The target was actin-related protein 2/3 complex subunit 5 from Zoopagales.

Target sequence: MAFRKLDVDSIEEGAFAESDFLPPGVVPAYTPAEAQSIADACSGEVRSLVQRGNYSAALTRALESPIYGNGLDEAKATAAKTVLDVLFSTKVADVPKIIEALNTEQRELLMKYIYRGFAHPENVNCSVLLTWHEKLTEVAGQGSIVRVITDRRTV

Starting minibinder sequence: MDILERILRRFKSSSSSFEEIGEAIAALIFMFEMMLRDSRDGGGKDSRKIRRLIRQLKELQREIEKLR

Predicted starting complex, target first:
Amino acid sequence: MAFRKLDVDSIEEGAFAESDFLPPGVVPAYTPAEAQSIADACSGEVRSLVQRGNYSAALTRALESPIYGNGLDEAKATAAKTVLDVLFSTKVADVPKIIEALNTEQRELLMKYIYRGFAHPENVNCSVLLTWHEKLTEVAGQGSIVRVITDRRTV
Amino acid sequence: MDILERILRRFKSSSSSFEEIGEAIAALIFMFEMMLRDSRDGGGKDSRKIRRLIRQLKELQREIEKLR
Repeated sequence: MAFRKLDVDSIEEGAFAESDFLPPGVVPAYTPAEAQSIADACSGEVRSLVQRGNYSAALTRALESPIYGNGLDEAKATAAKTVLDVLFSTKVADVPKIIEALNTEQRELLMKYIYRGFAHPENVNCSVLLTWHEKLTEVAGQGSIVRVITDRRTV
Repeated sequence: MDILERILRRFKSSSSSFEEIGEAIAALIFMFEMMLRDSRDGGGKDSRKIRRLIRQLKELQREIEKLR
């Protein structure tokens, strides 16, 4: 929503809200407690994989549980930190191989977290994020950028 | 057909979709321009990557405008 202002009488928001008789594939709304439990479980599992040096599996697991929806800022921050910590722990030489192991949906989700990192730069290594963004764009193509920045589901 | 064209075919039937894409790209360019101004490495490796990103986004913006 950072790129779009709420218009008076916006049909898109009305249809969006009233369309949550959930089209197929739409993630159900979580309570803050449910979302936090999902993010915490993911964080623990990913940390274990990183400690064992399995960064590809760690990133794959981190990308399996995205937190979407309004009012879930703490859970989203936990999930984002989980992903970004894997990126910061990964050797630059391994980045292309790990990206190639991801599917298209995972690559797009990863790009969302990278852009979130750029938008909140105070606790991130921007040099590492720039490297991941460059390598990810080489694999996923510029069209993935458009899909990510226009997707209403924000992390 | 490349991935960009596939995405844009989804949005081509609506002028508001092209406006949304354009606005999103412009906001991203603005974010990277602000990062470039705040960059501490001057003409270093990160600044060059950010400039390349901005150029790529501006090219993407022009390509989308051609498809309107």

All structures and changes in binding described here came from computer prediction, and none was measured in the laboratory.

The first mutant changed the binder's leucine 53 to isoleucine, in helix 3, where the leucine lay against the target's His133. This was predicted to render the binder more potent, and the mutant became the parent. Ile53 still touched His133, but the binder shifted, bringing its Lys49 against the target's Leu130 and its Gln56 against Gln142, while its Ile21 left Val146. Isoleucine branches closer to the backbone, which may have let the helix sit more snugly.

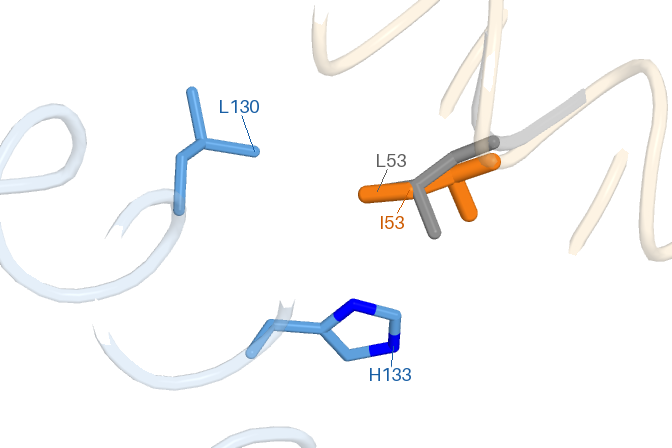
Leucine 53 to isoleucine, with the old side chain in gray, the new one in orange and the target's Leu130 and His133 in blue. Only one of the repeated predictions is pictured each time, with dashes for its possible hydrogen bonds; the text follows the consensus of the predictions, so the two can differ.

Next came alanine 24 to arginine, in helix 2, and leucine 60 to isoleucine, in helix 3. The alanine had only grazed the target's Ile149, while the leucine rested on Ile145 and Val146. According to the model, the pair probably improved binding, and both were kept. Arg24 hydrogen-bonded to the target backbone at Ile149 and Asp151, Ile60 preserved the leucine's contacts, and the binder moved so that its Gln56 met the target's Ile145. Arginine's reach offered a plausible explanation, although neither change was tested alone.

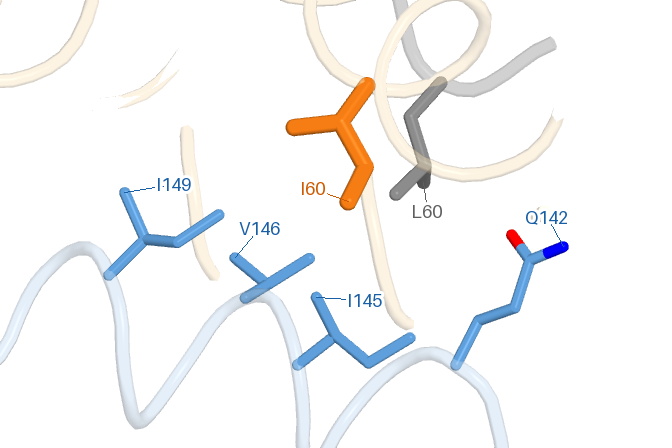
Leucine 60 to isoleucine, beside the target's Gln142, Ile145, Val146 and Ile149.

Another mutant changed isoleucine 53 to methionine, at the contact with the target's His133. After this change, the predicted affinity was lower, and the parent was retained. Met53 reached the target's Phe118 and Leu130 as well as His133, so touching more did not help. The site may prefer a compact, branched side chain to a long, flexible one.

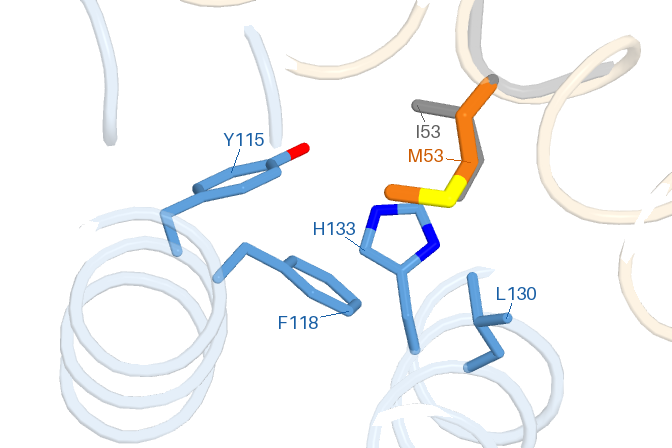
Isoleucine 53 to methionine, with the parent overlaid on the new pose, near the target's Tyr115, Phe118, Leu130 and His133.

Isoleucine 21 to valine was paired with aspartate 46 to asparagine. The isoleucine, in helix 2, touched the target's Thr150, while the aspartate, in helix 3, hydrogen-bonded to Ser127 and lay against Leu130. With these in place, the modelled binder plausibly bound as well as the parent, which stayed. Both new residues preserved those contacts, though the binder's Ile7 left the target's Arg147. The hydrogen bond apparently needed no negative charge.

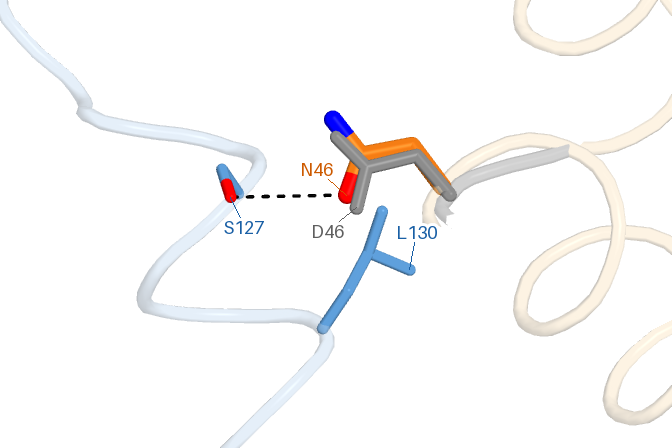
Aspartate 46 to asparagine, with the parent overlaid on the new pose, beside the target's Ser127 and Leu130.

Aspartate 46 to histidine was then combined with glutamine 56 to asparagine. Both lay in helix 3, the aspartate at the target's Ser127 and Leu130 and the glutamine on Ile145. The prediction was that these probably left the binder holding less tightly, and they were dropped. His46 maintained the aspartate's contacts, but Asn56 lost Ile145 and only brushed the target's Gln142. The binder's Lys49 also left the target's Glu134. Asparagine may have been too short, though histidine's bulk could have contributed.

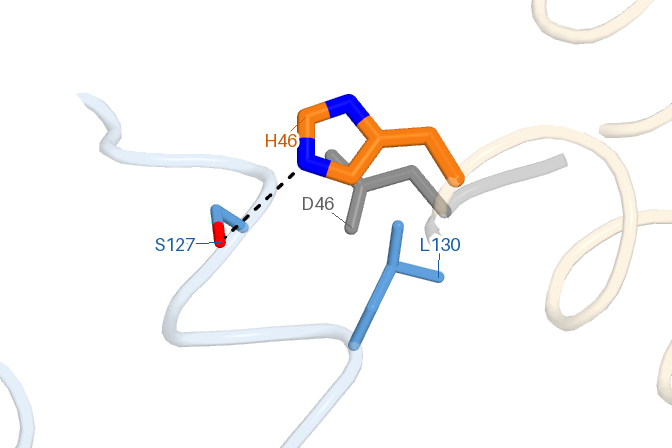
Aspartate 46 to histidine, beside the target's Ser127 and Leu130.

Two changes in helix 2 followed, isoleucine 21 to methionine and phenylalanine 32 to methionine. The old residues touched the target's Thr150 and its Tyr115 and Phe118, respectively. Computed binding strength seemed level with the parent's, and neither was adopted. Met21 stayed on Thr150, while Met32 kept only Phe118. The binder's Met35 and Ile53 gained the target's Cys126 and Phe118, respectively, and its Lys49 lost Glu134. Hydrophobic packing nearby may have compensated for the missing ring.

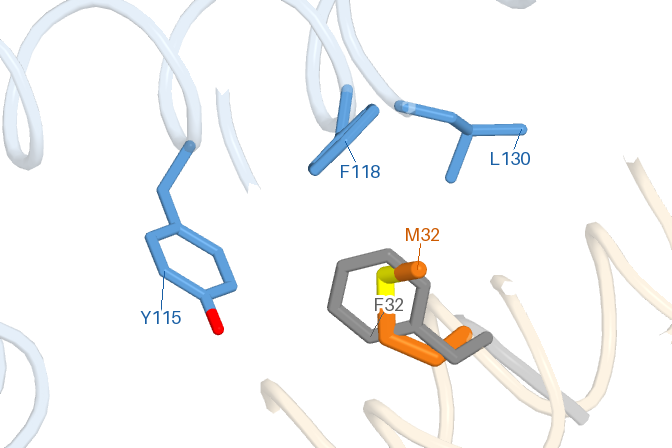
Phenylalanine 32 to methionine, near the target's Tyr115, Phe118 and Leu130.

Glutamate 20 to arginine reversed the charge of a helix 2 residue that formed a salt bridge with the target's Arg152. This was predicted to render the binder neither more nor less potent, so the glutamate stayed. Arg20 placed its positive charge close to that of Arg152. The salt bridge probably contributed little, perhaps because Arg152 lay in a loop where it could adjust.

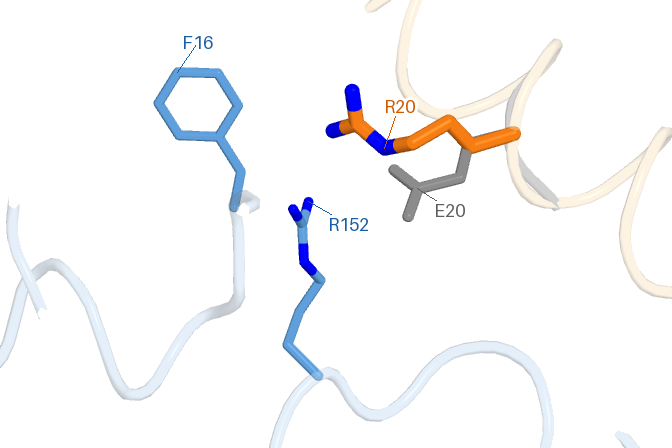
Glutamate 20 to arginine, with the parent overlaid on the new pose, near the target's Phe16 and Arg152.

The next mutant carried serine 39 to alanine, lysine 49 to leucine and glutamate 59 to asparagine. The serine, in a loop, had no lasting target contact. In helix 3, the lysine lay on the target's Leu130 and Glu134 and hydrogen-bonded to Thr131, while the glutamate skimmed Gln142. In the model, the trio probably improved binding, and this mutant became the parent. Leu49 kept the packing without the hydrogen bond, Ala39 and Asn59 remained peripheral, and the binder's Arg24 lost its bond to the target's Asp151. A nonpolar neighbor for Leu130 was a likely benefit, but the changes were not separated.

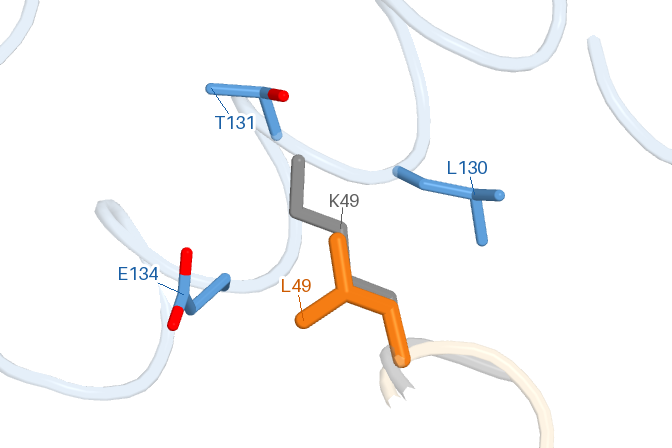
Lysine 49 to leucine, with the previous parent overlaid on the new pose, beside the target's Leu130, Thr131 and Glu134.

Glutamate 20 to alanine, glutamine 56 to arginine and isoleucine 60 to methionine were made together. The glutamate paired with the target's Arg152, the glutamine touched Gln142 and Ile145, and the isoleucine touched Ile145 and Val146. Afterward the computed affinity was lower, and all three were discarded. Ala20 lost contact, Arg56 exchanged Ile145 for the target's Thr137, and Met60 added Gln142. The binder's Lys45 gained a hydrogen bond to the target's Thr131. Since position 20 had tolerated charge reversal, altered packing around Ile145 was the likelier cause.

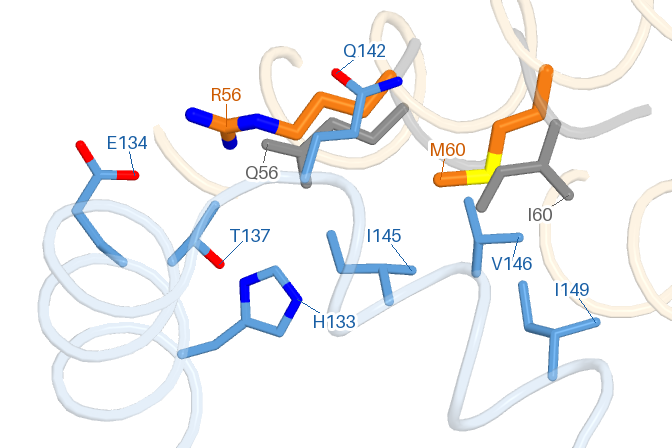
Isoleucine 60 to methionine and glutamine 56 to arginine, near the target's Thr137, Gln142, Ile145 and Val146.

Phenylalanine 32 to asparagine replaced the ring lying against the target's Tyr115 and Phe118. With it in place, the binder was expected to bind far worse, and the parent was retained. The model could not place the mutant reliably, so its contacts were unknown. Because methionine had been tolerated here, this aromatic patch probably required a sizeable hydrophobic partner, which a small polar amide could not supply.

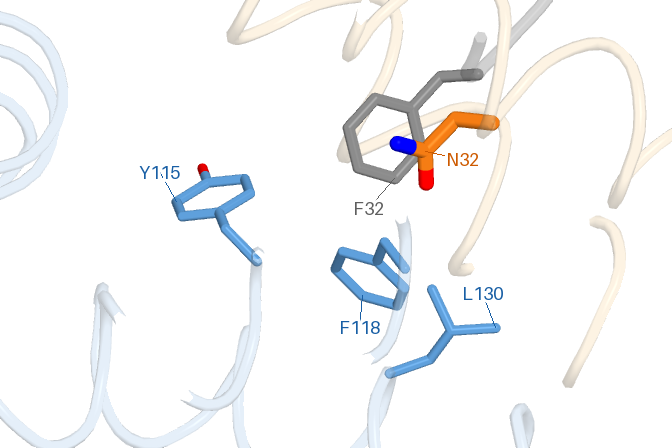
Phenylalanine 32 to asparagine, with the target's Tyr115, Phe118 and Leu130.

Arginine 9 to isoleucine, serine 17 to asparagine and leucine 49 to histidine came next. The arginine, in helix 1, made no persistent contact, the serine, in helix 2, grazed the target's Arg152, and the leucine lay on Leu130 and Glu134. These probably left the modelled binder holding far less tightly, and none was kept. Ile9 and Asn17 stayed peripheral, while His49 kept leucine's contacts and hydrogen-bonded to Glu134. The binder shifted, and its Gln56 left the target's Ile145. The polar ring may have fitted poorly, though the other changes could share responsibility.

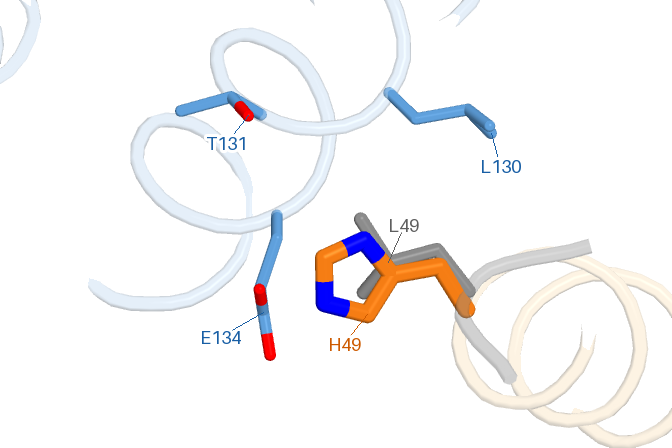
Leucine 49 to histidine, beside the target's Leu130, Thr131 and Glu134.

Isoleucine 7 to leucine altered a helix 1 residue resting on the target's Val146 and Arg147. Predicted binding strength seemed level with that of the parent, which stayed. Leu7 made only glancing contact with either residue, suggesting that close packing here mattered little.

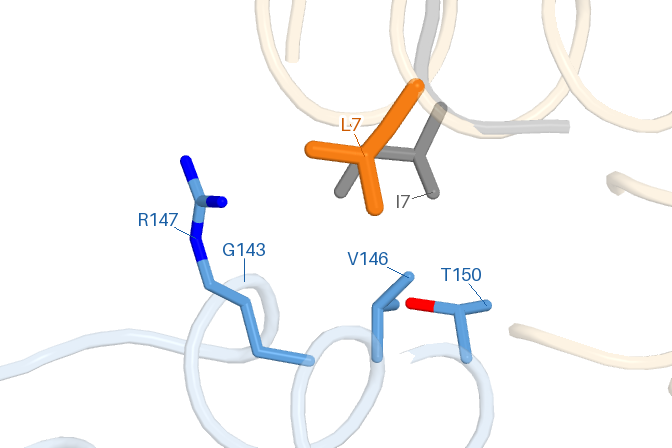
Isoleucine 7 to leucine, near the target's Gly143, Val146, Arg147 and Thr150.

Another mutant combined serine 16 to lysine, isoleucine 21 to leucine and isoleucine 53 to tyrosine. The serine, in helix 2, had no regular contact, while the isoleucines touched the target's Thr150 and His133, respectively. The combination was predicted to render the binder far less potent and was abandoned. No trustworthy binding arrangement emerged. Bulky Tyr53 was the main suspect, since methionine had already fared poorly there and position 21 had accepted other hydrophobic residues, but its effect was not isolated.

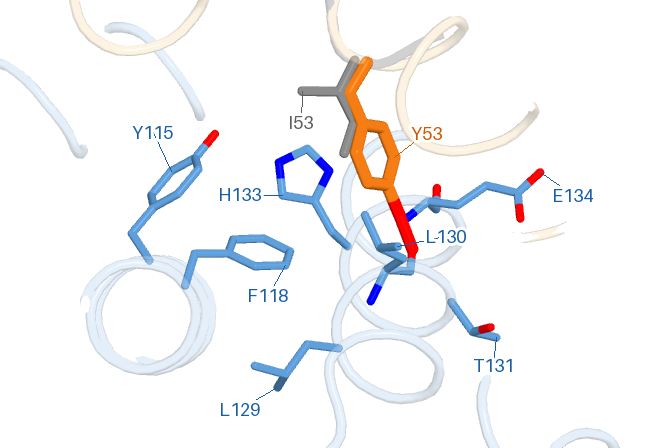
Isoleucine 53 to tyrosine, among the target's Tyr115, Phe118, Leu130, His133 and Glu134.

Lysine 45 to arginine changed a helix 3 residue that just reached the target's Thr131. By the calculation, this probably made no difference to binding, and the lysine stayed. Arg45 hydrogen-bonded to Thr131, but such a bond may gain little when it merely replaces bonds to water.

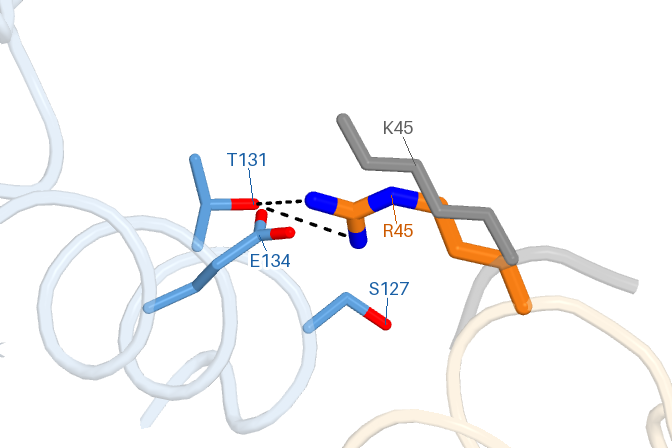
Lysine 45 to arginine, near the target's Ser127, Thr131 and Glu134.

Arginine 9 to lysine accompanied glutamate 20 to glycine. The arginine had no stable partner on the target, whereas the glutamate paired with its Arg152. After these changes, the predicted affinity was about the same, and the parent stood. Neither new residue held a target contact, and the binder's Ile7 left the target's Arg147. Again the salt bridge appeared dispensable.

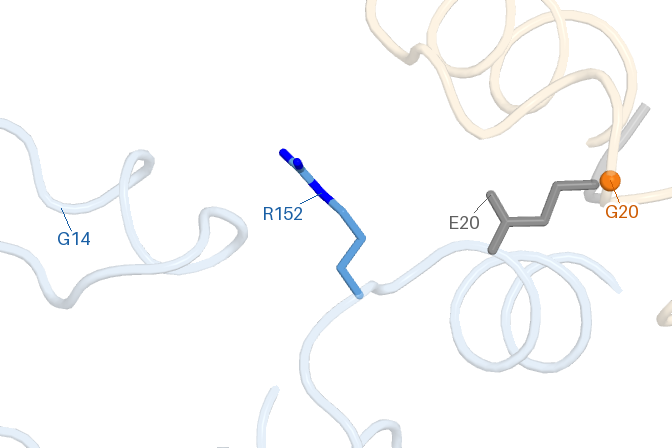
Glutamate 20 to glycine, near the target's Gly14 and Arg152.

Isoleucine 25 to valine shortened a helix 2 side chain touching the target's Ile149. With valine in place, the modelled binder plausibly bound about as well, and the change was not taken forward. Val25 still reached Ile149, so the extra carbon was apparently unnecessary.

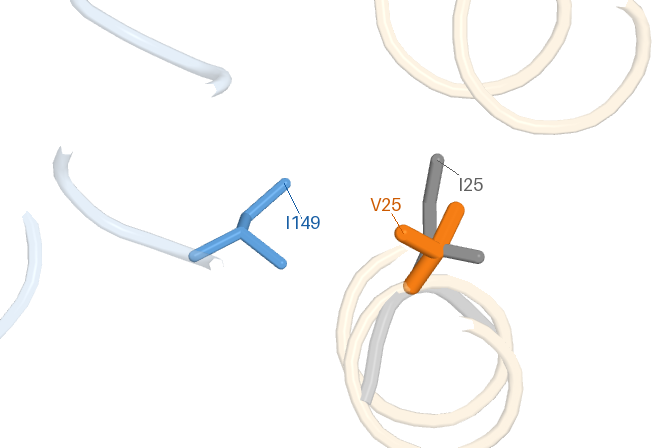
Isoleucine 25 to valine, beside the target's Ile149.

Leucine 8 to valine, in helix 1, was paired with leucine 49 to histidine. Leu8 touched the target's Val146, and Leu49 its Leu130 and Glu134. In the prediction, these probably left the binder holding less tightly, so the parent remained. Val8 lost contact, while His49 kept its neighbors and hydrogen-bonded to the Leu130 backbone. The binder's Arg24 regained its bond to the target's Asp151 but stopped packing against Ile149, and its Gln56 left Ile145. Lost hydrophobic contact may have outweighed the added hydrogen bonds.

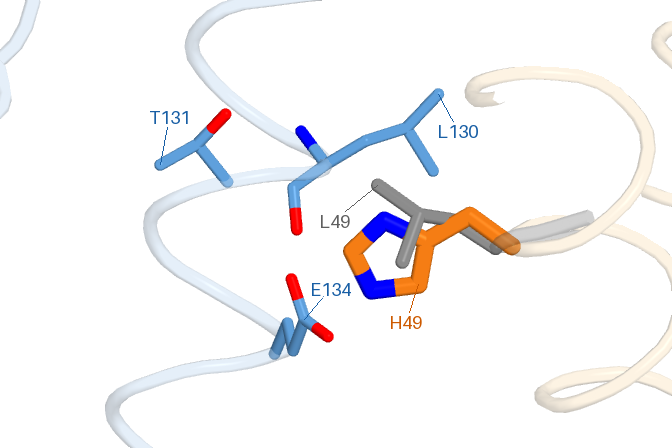
Leucine 49 to histidine, with the target's Leu130, Thr131 and Glu134.

Phenylalanine 11 to methionine, arginine 24 to leucine and isoleucine 60 to leucine altered one residue in each helix. The phenylalanine touched the target's Thr150, the arginine lay against Ile149 and bonded to its backbone, and the isoleucine touched Ile145 and Val146. Computed binding strength seemed lower than the parent's, and the changes were dropped. Met11 and Leu60 preserved their contacts, but Leu24 scarcely reached Ile149. The binder shifted, separating its Ile7, Met31 and Gln56 from the target's Val146, Ala119 and Ile145, respectively. Losing arginine's backbone bond may have loosened the fit, though no single change could be blamed.

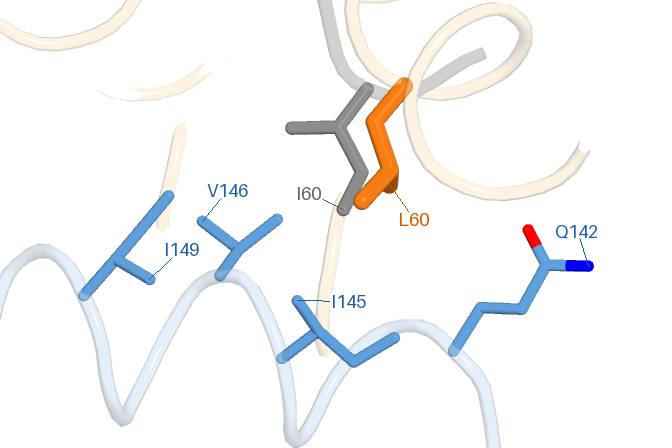
Isoleucine 60 to leucine, beside the target's Gln142, Ile145, Val146 and Ile149.

The best design overall carried Arg24, Ala39, Leu49, Ile53, Asn59 and Ile60. It was predicted to bind far better than the starting design, with a confidently modelled interface.

Final sequence: MDILERILRRFKSSSSSFEEIGERIAALIFMFEMMLRDARDGGGKDSRLIRRIIRQLKNIQREIEKLR

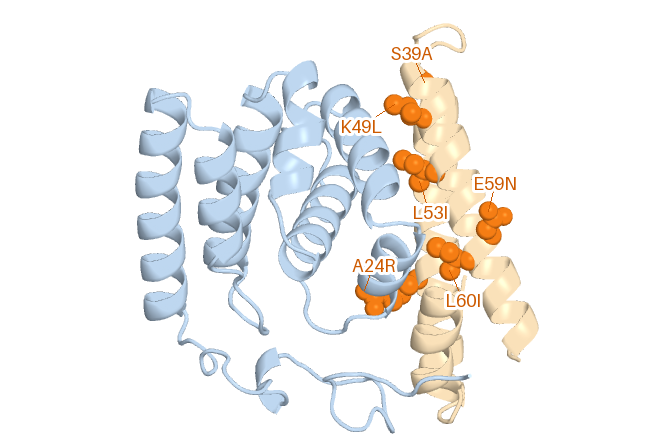
The final complex, with the target in pale blue, the binder in pale orange and the side chains that differ from the start as orange spheres.

The predictions favored a binder that covered the target's helices with well-fitted hydrophobic side chains. The clearest preferences were a large nonpolar residue at binder position 32, against the target's Tyr115 and Phe118, and compact isoleucine at 53, against His133. With less certainty, because they arrived alongside other changes, the predictions favored leucine at 49 against the target's Leu130, isoleucine at 60 against Ile145 and Val146, and arginine at 24 reaching the Ile149 backbone. The binder's Gln56 also seemed worth preserving, since every mutant seen to lose its contact with the target's Ile145 was predicted to bind worse.

Binder positions 7, 21 and 25 accepted similar hydrophobic residues, 46 did not need its charge, and neither the salt bridge from 20 nor a hydrogen bond from 45 offered a clear predicted benefit. The predictions argued against a small polar residue at 32, longer or bulkier residues at 53 and, more tentatively, histidine at 49.